Side-chain requirements of a minibinder against a DUF1844 protein

The target was a DUF1844 domain-containing protein from an Actinomycetes bacterium. Its site was a largely helical surface on which aliphatic and aromatic side chains lay among amides and glutamates.

Target sequence: MTNIEETPQDEPFADGDEVDALRRELADADPGVVISNHCYGLFELAAVYLSEMPPRLNAAQVAIDALAALVETMGDRLGEAQVPLNEALAQLRLAWVQLSAVPSPDPKSGAATEGTSEVAPD

The starting design was a 68-residue minibinder that laid two helices across this surface.

Starting sequence: NIPKKIFKKLLRIFEKIADSIYREYEKYKRRGDDKDDRFILRLFEIMLENTETIIEIFRRIIEELDEQ

The predicted pose of the binder on its target:
């Protein structure tokens, strides 16, 4: 058994120190930046759902609601991301409403009547 | 075409976000490699890659709608 590499055999991966360093870097990271990264992911997810043919409105709503909860709760703790994330949230909500108003094939387009009586005008 | 207009607005927001992320990334990168910013720099790199991918997807969707 040669220990020429001088790497401690008990910990050939040095993973203990490396894992502790990574954990410390994560714990020391600005939580506003970390959470803003998640918020950008939710914005992207919602936009992908809205871009589907047909749009996946229910899935997009889920992502929009999650994004809104984070943005509204974090507020100025998002730092420099607060403004662009609020703009993104506003645009997602507008896109969702506009796409929901485009007629889509009813799953059971029964007697056309149905589509007319439950319009949620806005 | 209404979906095309909607996607163009979303694309503009993606482009603004990518620019904002890129400027913050460059600011952190210039602060020096000996700071404890390695995790944040990787986070910015991931966010930029994802955002650039979404931008390309939306540009392609819009181009396809323009061809109709």
């Amino acid at each position: 058994m040669t220990n020429i590499e001088e790497t401690p055999q008990d910990e050939p991966f040095a993973d203990g120190d490396e894992v502790d360093a990574l954990r410390r870097e994560l714990a020391d990271a600005d939580p506003g930046v970390v959470i803003s990264n998640h918020c950008y992911g939710l914005f992207e997810l919602a936009a992908v759902y809205l871009s589907e043919m047909p749009p996946r409105l229910n899935a997009a709503q889920v992502a929009i609601d999650a994004l809104a909860a984070l943005v509204e709760t974090m507020g100025d703790r998002l730092g420099e991301a607060q403004v662009p994330l609020n703009e993104a949230l506003a645009q997602l909500r507008l896109a969702w409403v506009q796409l929901s108003a485009v007629p889509s094939p009813d799953p059971k387009s029964g007697a056309a009547t149905e589509g007319t009586s439950e319009v949620a005008p806005d | 075409n209404i979906p095309k207009k909607i996607f163009k607005k979303l694309l503009r927001i993606f482009e603004k976000i990518a620019d904002s992320i890129y400027r913050e990334y460059e600011k952190y990168k210039r602060r020096g490699d000996d700071k404890d910013d390695r995790f944040i720099l990787r986070l910015f790199e991931i966010m930029l890659e994802n955002t650039e991918t979404i931008i390309e997807i939306f540009r392609r969707i819009i181009e396809e709608l323009d061809e109709q």

All structures and binding outcomes described here were predicted, and none was measured. Each step made one edit to the parent, the best binder so far, and an edit was carried forward only where stated.

In the first step, Met47 to Asn, the modelled interaction got stronger, and the variant became the parent. The methionine, in the binder's second helix, had rested against target Asn37 and Tyr40. Asparagine stayed against Asn37 and formed a hydrogen bond to it, suggesting that this target amide was better served by a polar partner.

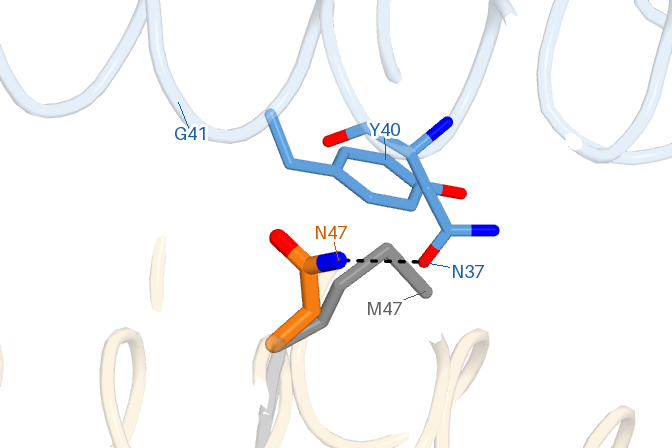
Binder Met47 to Asn beside target Asn37, Tyr40 and Gly41, with the old side chain gray, the new one orange and target residues blue. Dashes in these pictures mark polar contacts in a single prediction; the description keeps to bonds found in a majority of the models.

Leu43 to Ile, a turn earlier in that helix, came out far behind in the prediction. Both isomers touched target Val34 and Asn37, so the contacts did not explain the loss. Branching next to the backbone may have suited the position poorly.

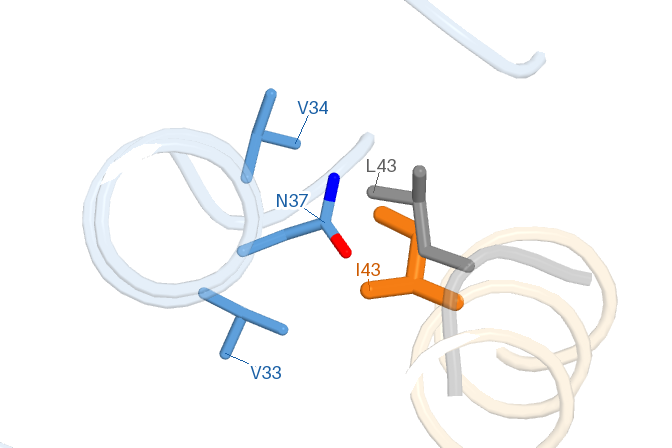
Binder Leu43 to Ile, with target Val33, Val34 and Asn37.

Phe39 to Glu, near the start of the second helix, gave a poorer predicted binder. The ring had covered target Glu25, Leu26, Ala29 and Val34. Glutamate reached only Glu25 and Leu26, probably suffering both from lost hydrophobic contact and from repulsion by Glu25.

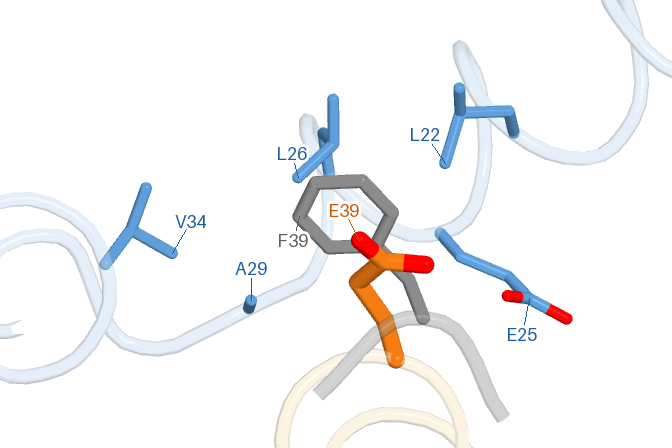
Binder Phe39 to Glu, with target Leu22, Glu25, Leu26, Ala29 and Val34.

With Ile17 to Phe, in the first helix, the modelled interface deteriorated. The ring retained target Tyr40 and Phe43 and added Pro84 and Leu85, while binder Asn47 changed its contact with target Asn37. Wider reach brought no benefit, perhaps because the bulk disturbed the fit nearby.

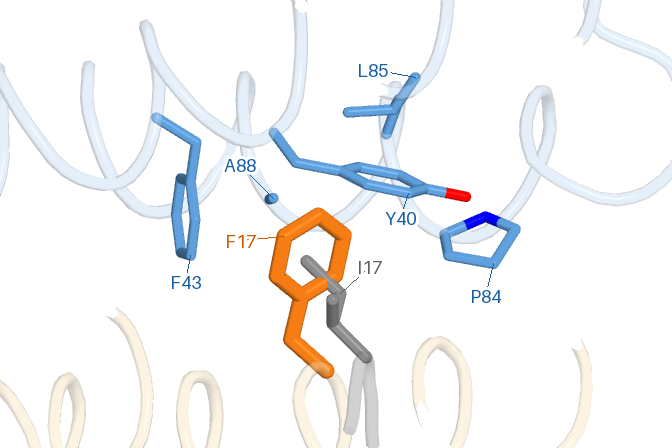
Binder Ile17 to Phe, with target Tyr40, Phe43, Pro84, Leu85 and Ala88.

Phe14 to Tyr, also in the first helix, made the modelled interaction much weaker. Tyrosine kept the contacts with target Phe43, Glu44 and Ala47 and even formed a hydrogen bond to the backbone of Glu44. That bond may not have repaid the cost of fitting a hydroxyl into the interface and removing it from water.

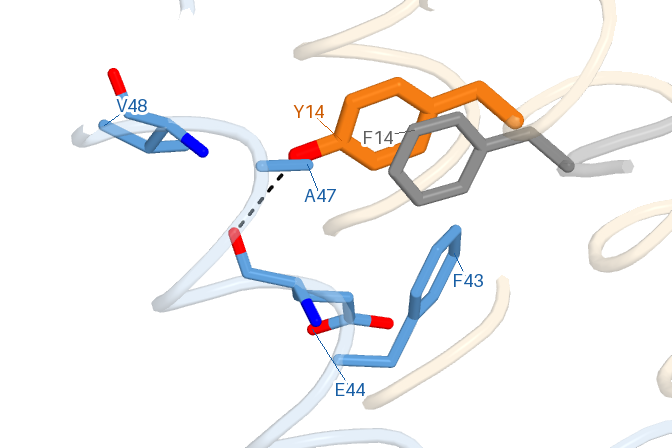
Binder Phe14 to Tyr, with target Phe43, Glu44, Ala47 and Val48.

Tyr25 to Val, late in the first helix, came out ahead in the prediction and was carried forward. Neither residue touched the target consistently, so the effect was presumably indirect. The helix seemed to settle differently: binder Pro3 gained target Val102 and binder Leu10 gained target Leu92 and Ala95, while binder Phe7, Ile13 and Phe14 released target Ser51, Phe43 and Glu44, respectively.

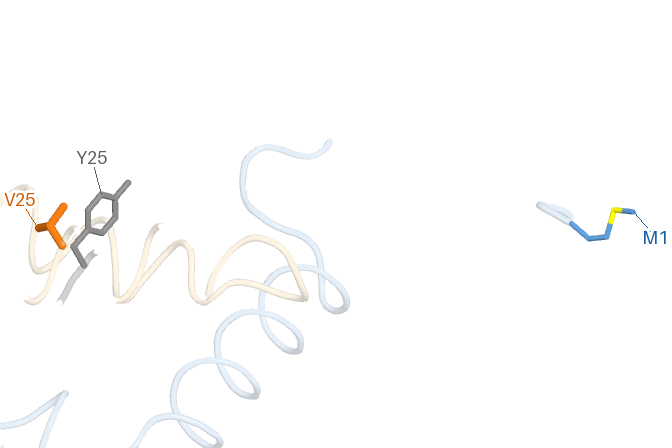
Binder Tyr25 to Val, with target Met1.

Tyr22 to Phe left the modelled interaction essentially unchanged, and the parent stood. Neither ring at this first-helix position had a steady partner on the target, which may explain why the hydroxyl mattered little.

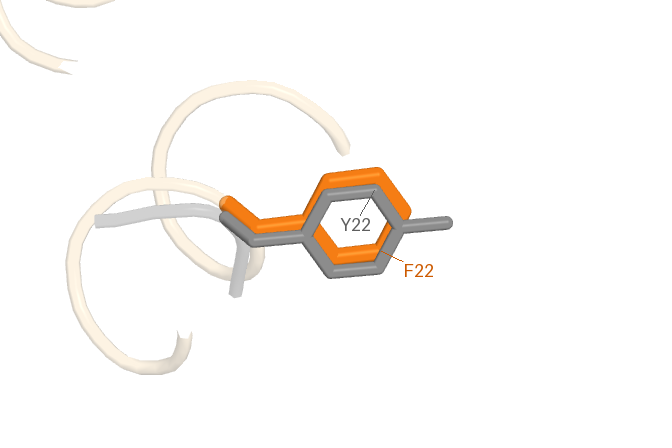
Binder Tyr22 to Phe, with no target residue near enough to draw.

Phe14 to Leu was expected to hurt binding. The parent's ring lay against target Phe43 and Ala47, whereas leucine met Phe43 and Glu44. The binder shifted, and its Pro3 and Leu10 lost their contacts with target Val102, Leu92 and Ala95. Hydrophobicity alone apparently could not replace a flat ring.

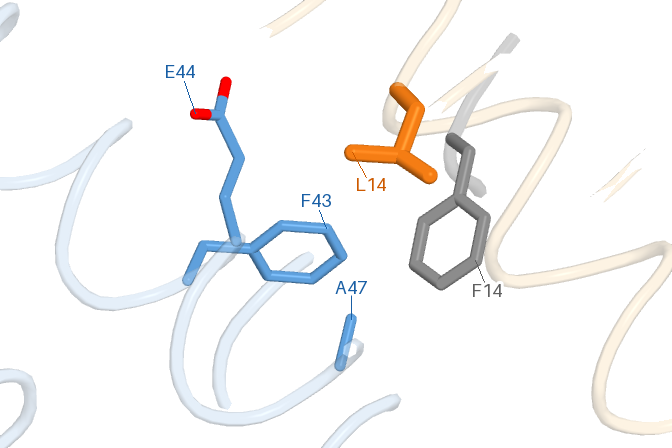
Binder Phe14 to Leu, with target Phe43, Glu44 and Ala47.

The next step, Ile54 to Val in the second helix, produced a far poorer predicted binder. Isoleucine had spanned target Glu44, Ala47 and Val48, but valine, one carbon smaller, reached only Glu44. That carbon probably supplied the reach needed to cover the small hydrophobic patch.

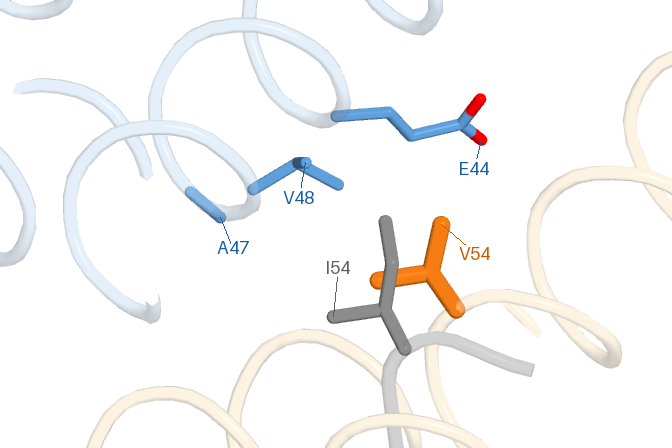
Binder Ile54 to Val, with target Glu44, Ala47 and Val48.

Leu10 to Glu, in the first helix, weakened the modelled interaction. Leucine had sat on target Leu92 and Ala95. The variant adopted a different pose, with the glutamate against target Tyr40 and the like-charged Glu44. The original nonpolar patch presumably could not accommodate a carboxylate.

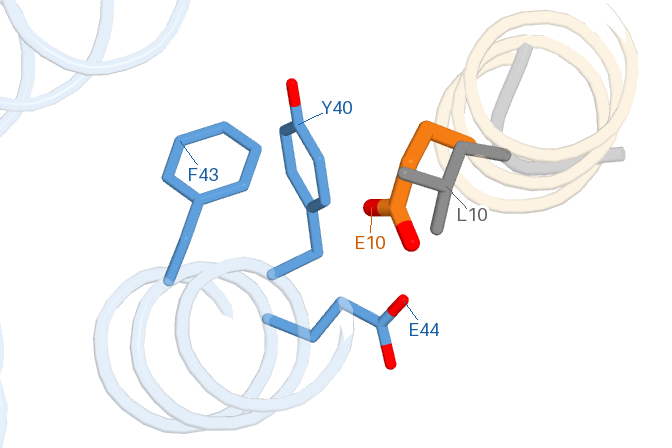
Binder Leu10 to Glu, with the old binder laid onto the new pose beside target Tyr40, Phe43 and Glu44.

Phe14 to Met came out behind in the prediction. Methionine held target Phe43 but lost Ala47, and binder Pro3 and Leu10 again left their earlier partners. Taken with tyrosine and leucine, this suggested that the position favored an aromatic ring without a polar tip.

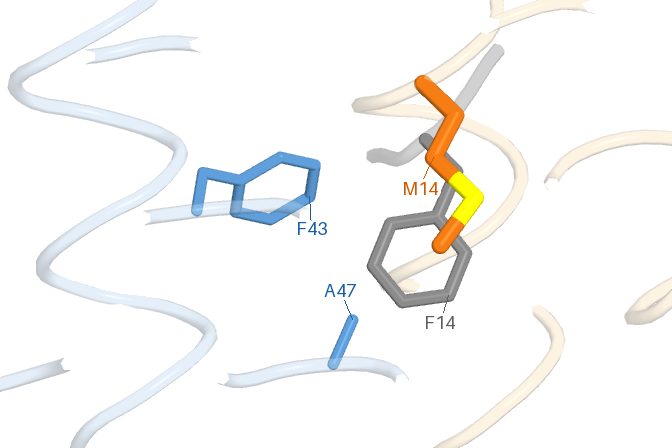
Binder Phe14 to Met, with target Phe43 and Ala47.

After Phe44 to His, in the second helix, the modelled interface deteriorated sharply. Phenylalanine had lain across target Val33, Asn37 and Tyr40. The variant could not be placed reliably, so its contacts were unknown, but the smaller, more polar ring may have removed a hydrophobic anchor.

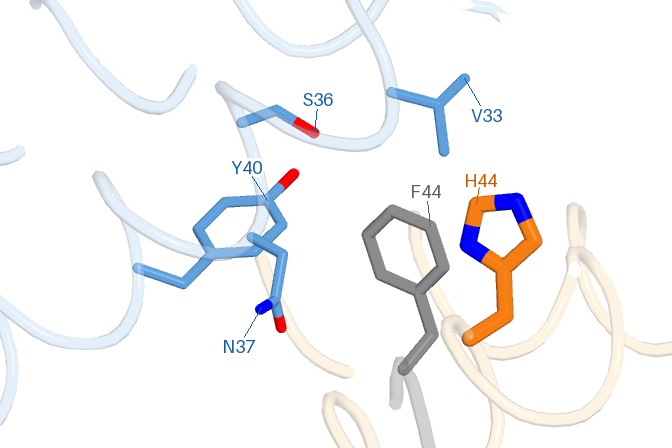
Binder Phe44 to His, with target Val33, Ser36, Asn37 and Tyr40.

Phe58 to His, further along that helix, was a poorer predicted binder than the parent. Phenylalanine had touched target Leu50 and Ser51, and histidine kept only the serine. The polar ring was probably a less suitable neighbor for the leucine.

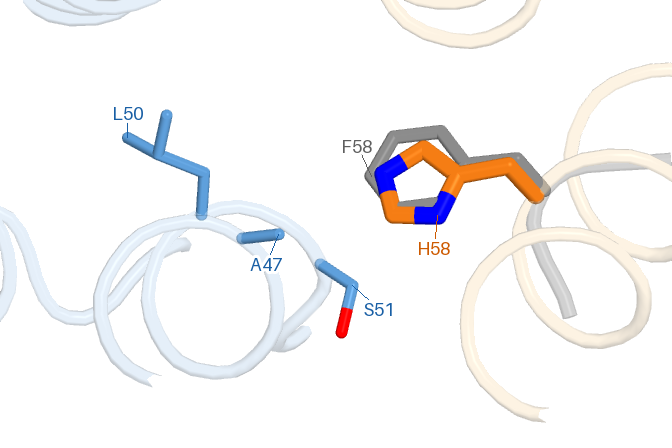
Binder Phe58 to His, with target Ala47, Leu50 and Ser51.

Phe7 to Met, early in the first helix, was expected to hurt considerably. The ring had rested on target Leu99, whereas methionine met Ser51, and the binder's Pro3 and Leu10 came away from target Val102, Leu92 and Ala95. A new salt bridge from binder Arg38 to target Glu25 did not compensate. The ring may have held this end of the helix in place.

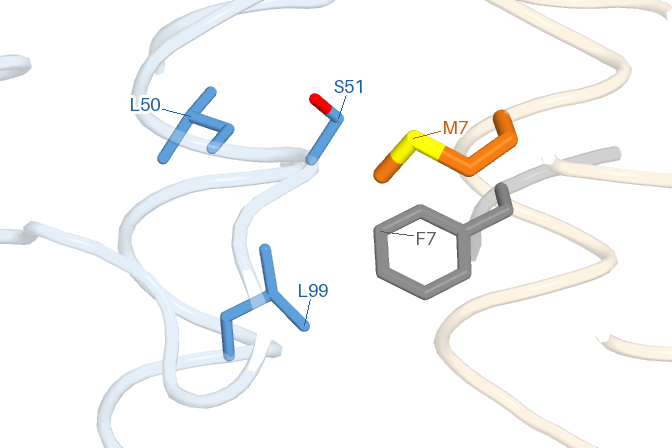
Binder Phe7 to Met, with target Leu50, Ser51 and Leu99.

With Lys9 to Arg, in the same helix, the modelled interface improved, and the edit joined the parent. Lysine had only grazed target Gln91. Arginine formed hydrogen bonds to Gln91 and Gln98 and lay along Gln91 and Leu94. Its broad guanidinium group, with several hydrogen-bond donors, probably bridged amides that lysine could not.

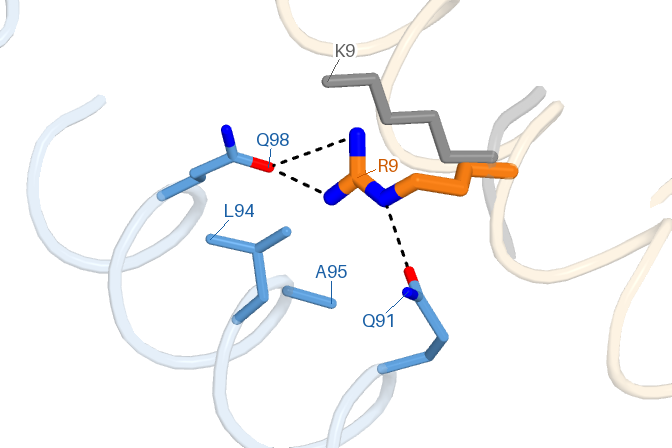
Binder Lys9 to Arg, with target Gln91, Leu94, Ala95 and Gln98.

Ile57 to Leu, in the second helix, came out about level in the prediction and was not retained. A glancing contact with target Ser51 became a fuller one, but covering a small polar residue apparently offered little.

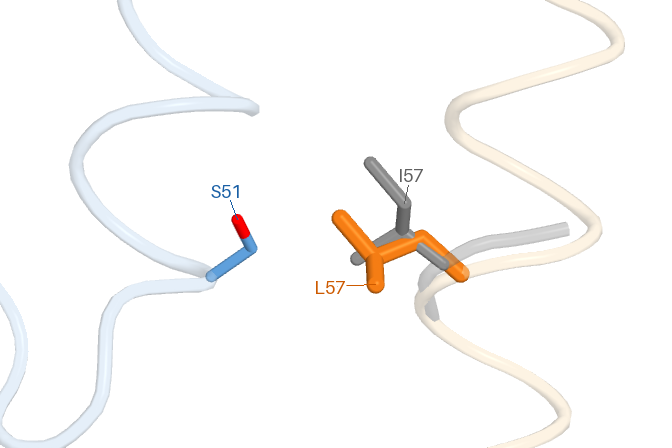
Binder Ile57 to Leu, with target Ser51.

Leu43 to Phe made the modelled interaction far weaker. In this parent, leucine lay against target Asn37, with a backbone hydrogen bond between the two residues. The ring touched Val34, Asn37 and His38 but lacked that bond, and distant binder residues Arg9, Leu10 and Ile13 each lost some packing. The extra bulk may have altered how the whole binder sat.

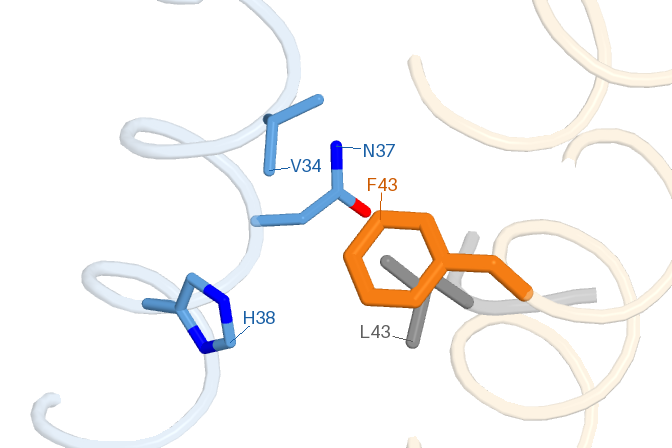
Binder Leu43 to Phe, with target Val34, Asn37 and His38.

Leu43 to Val gave a much poorer predicted binder. No dependable pose emerged, so the fate of the contacts with target Asn37 could not be read. Since an isomer, a larger residue and a smaller one had all fallen far behind, the position seemed to depend on leucine's particular shape.

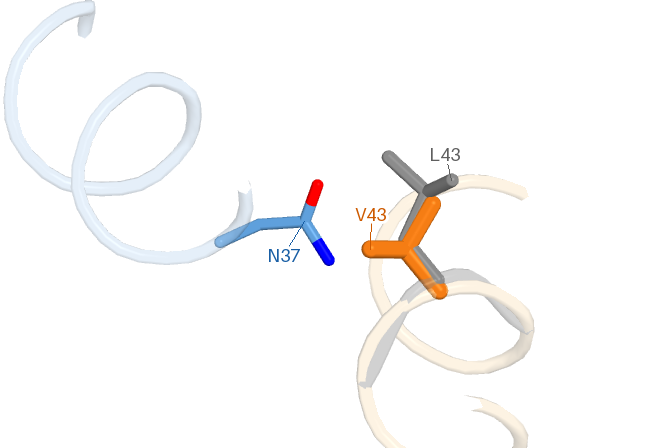
Binder Leu43 to Val, with the variant laid onto the earlier design's pose beside target Asn37.

The best design combined Met47 to Asn, Tyr25 to Val and Lys9 to Arg. It came out far ahead of the starting design in the prediction, and its interface was modelled with confidence.

Final sequence: NIPKKIFKRLLRIFEKIADSIYREVEKYKRRGDDKDDRFILRLFEINLENTETIIEIFRRIIEELDEQ

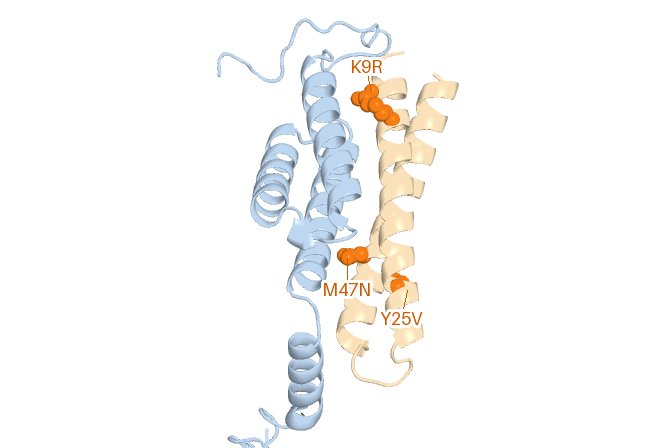
The whole final complex, with the target pale blue, the binder pale orange and the side chains that differ from the start as orange spheres.

Overall, the predictions favored closely fitted hydrophobic side chains on both binder helices. On the first, these were Phe7 against target Leu99, Leu10 against target Leu92 and Ala95, Phe14 against target Phe43 and Ala47, and Ile17 around target Tyr40 and Phe43. On the second, they were nonpolar rings at positions 39, 44 and 58, leucine at 43, and an isoleucine at 54 long enough to reach target Ala47 and Val48. Polar residues were favored where they could pair with target amides, as binder Asn47 did with Asn37 and binder Arg9 with Gln91 and Gln98. Away from steady contact, valine was preferred to tyrosine at binder position 25.

The predictions argued against placing acids or more polar rings at the binder's hydrophobic positions, exchanging Phe7 or Phe14 for flexible chains, enlarging Ile17, shortening Ile54 or reshaping Leu43. Against this target, they favored a side chain of matching shape over one that merely touched more residues.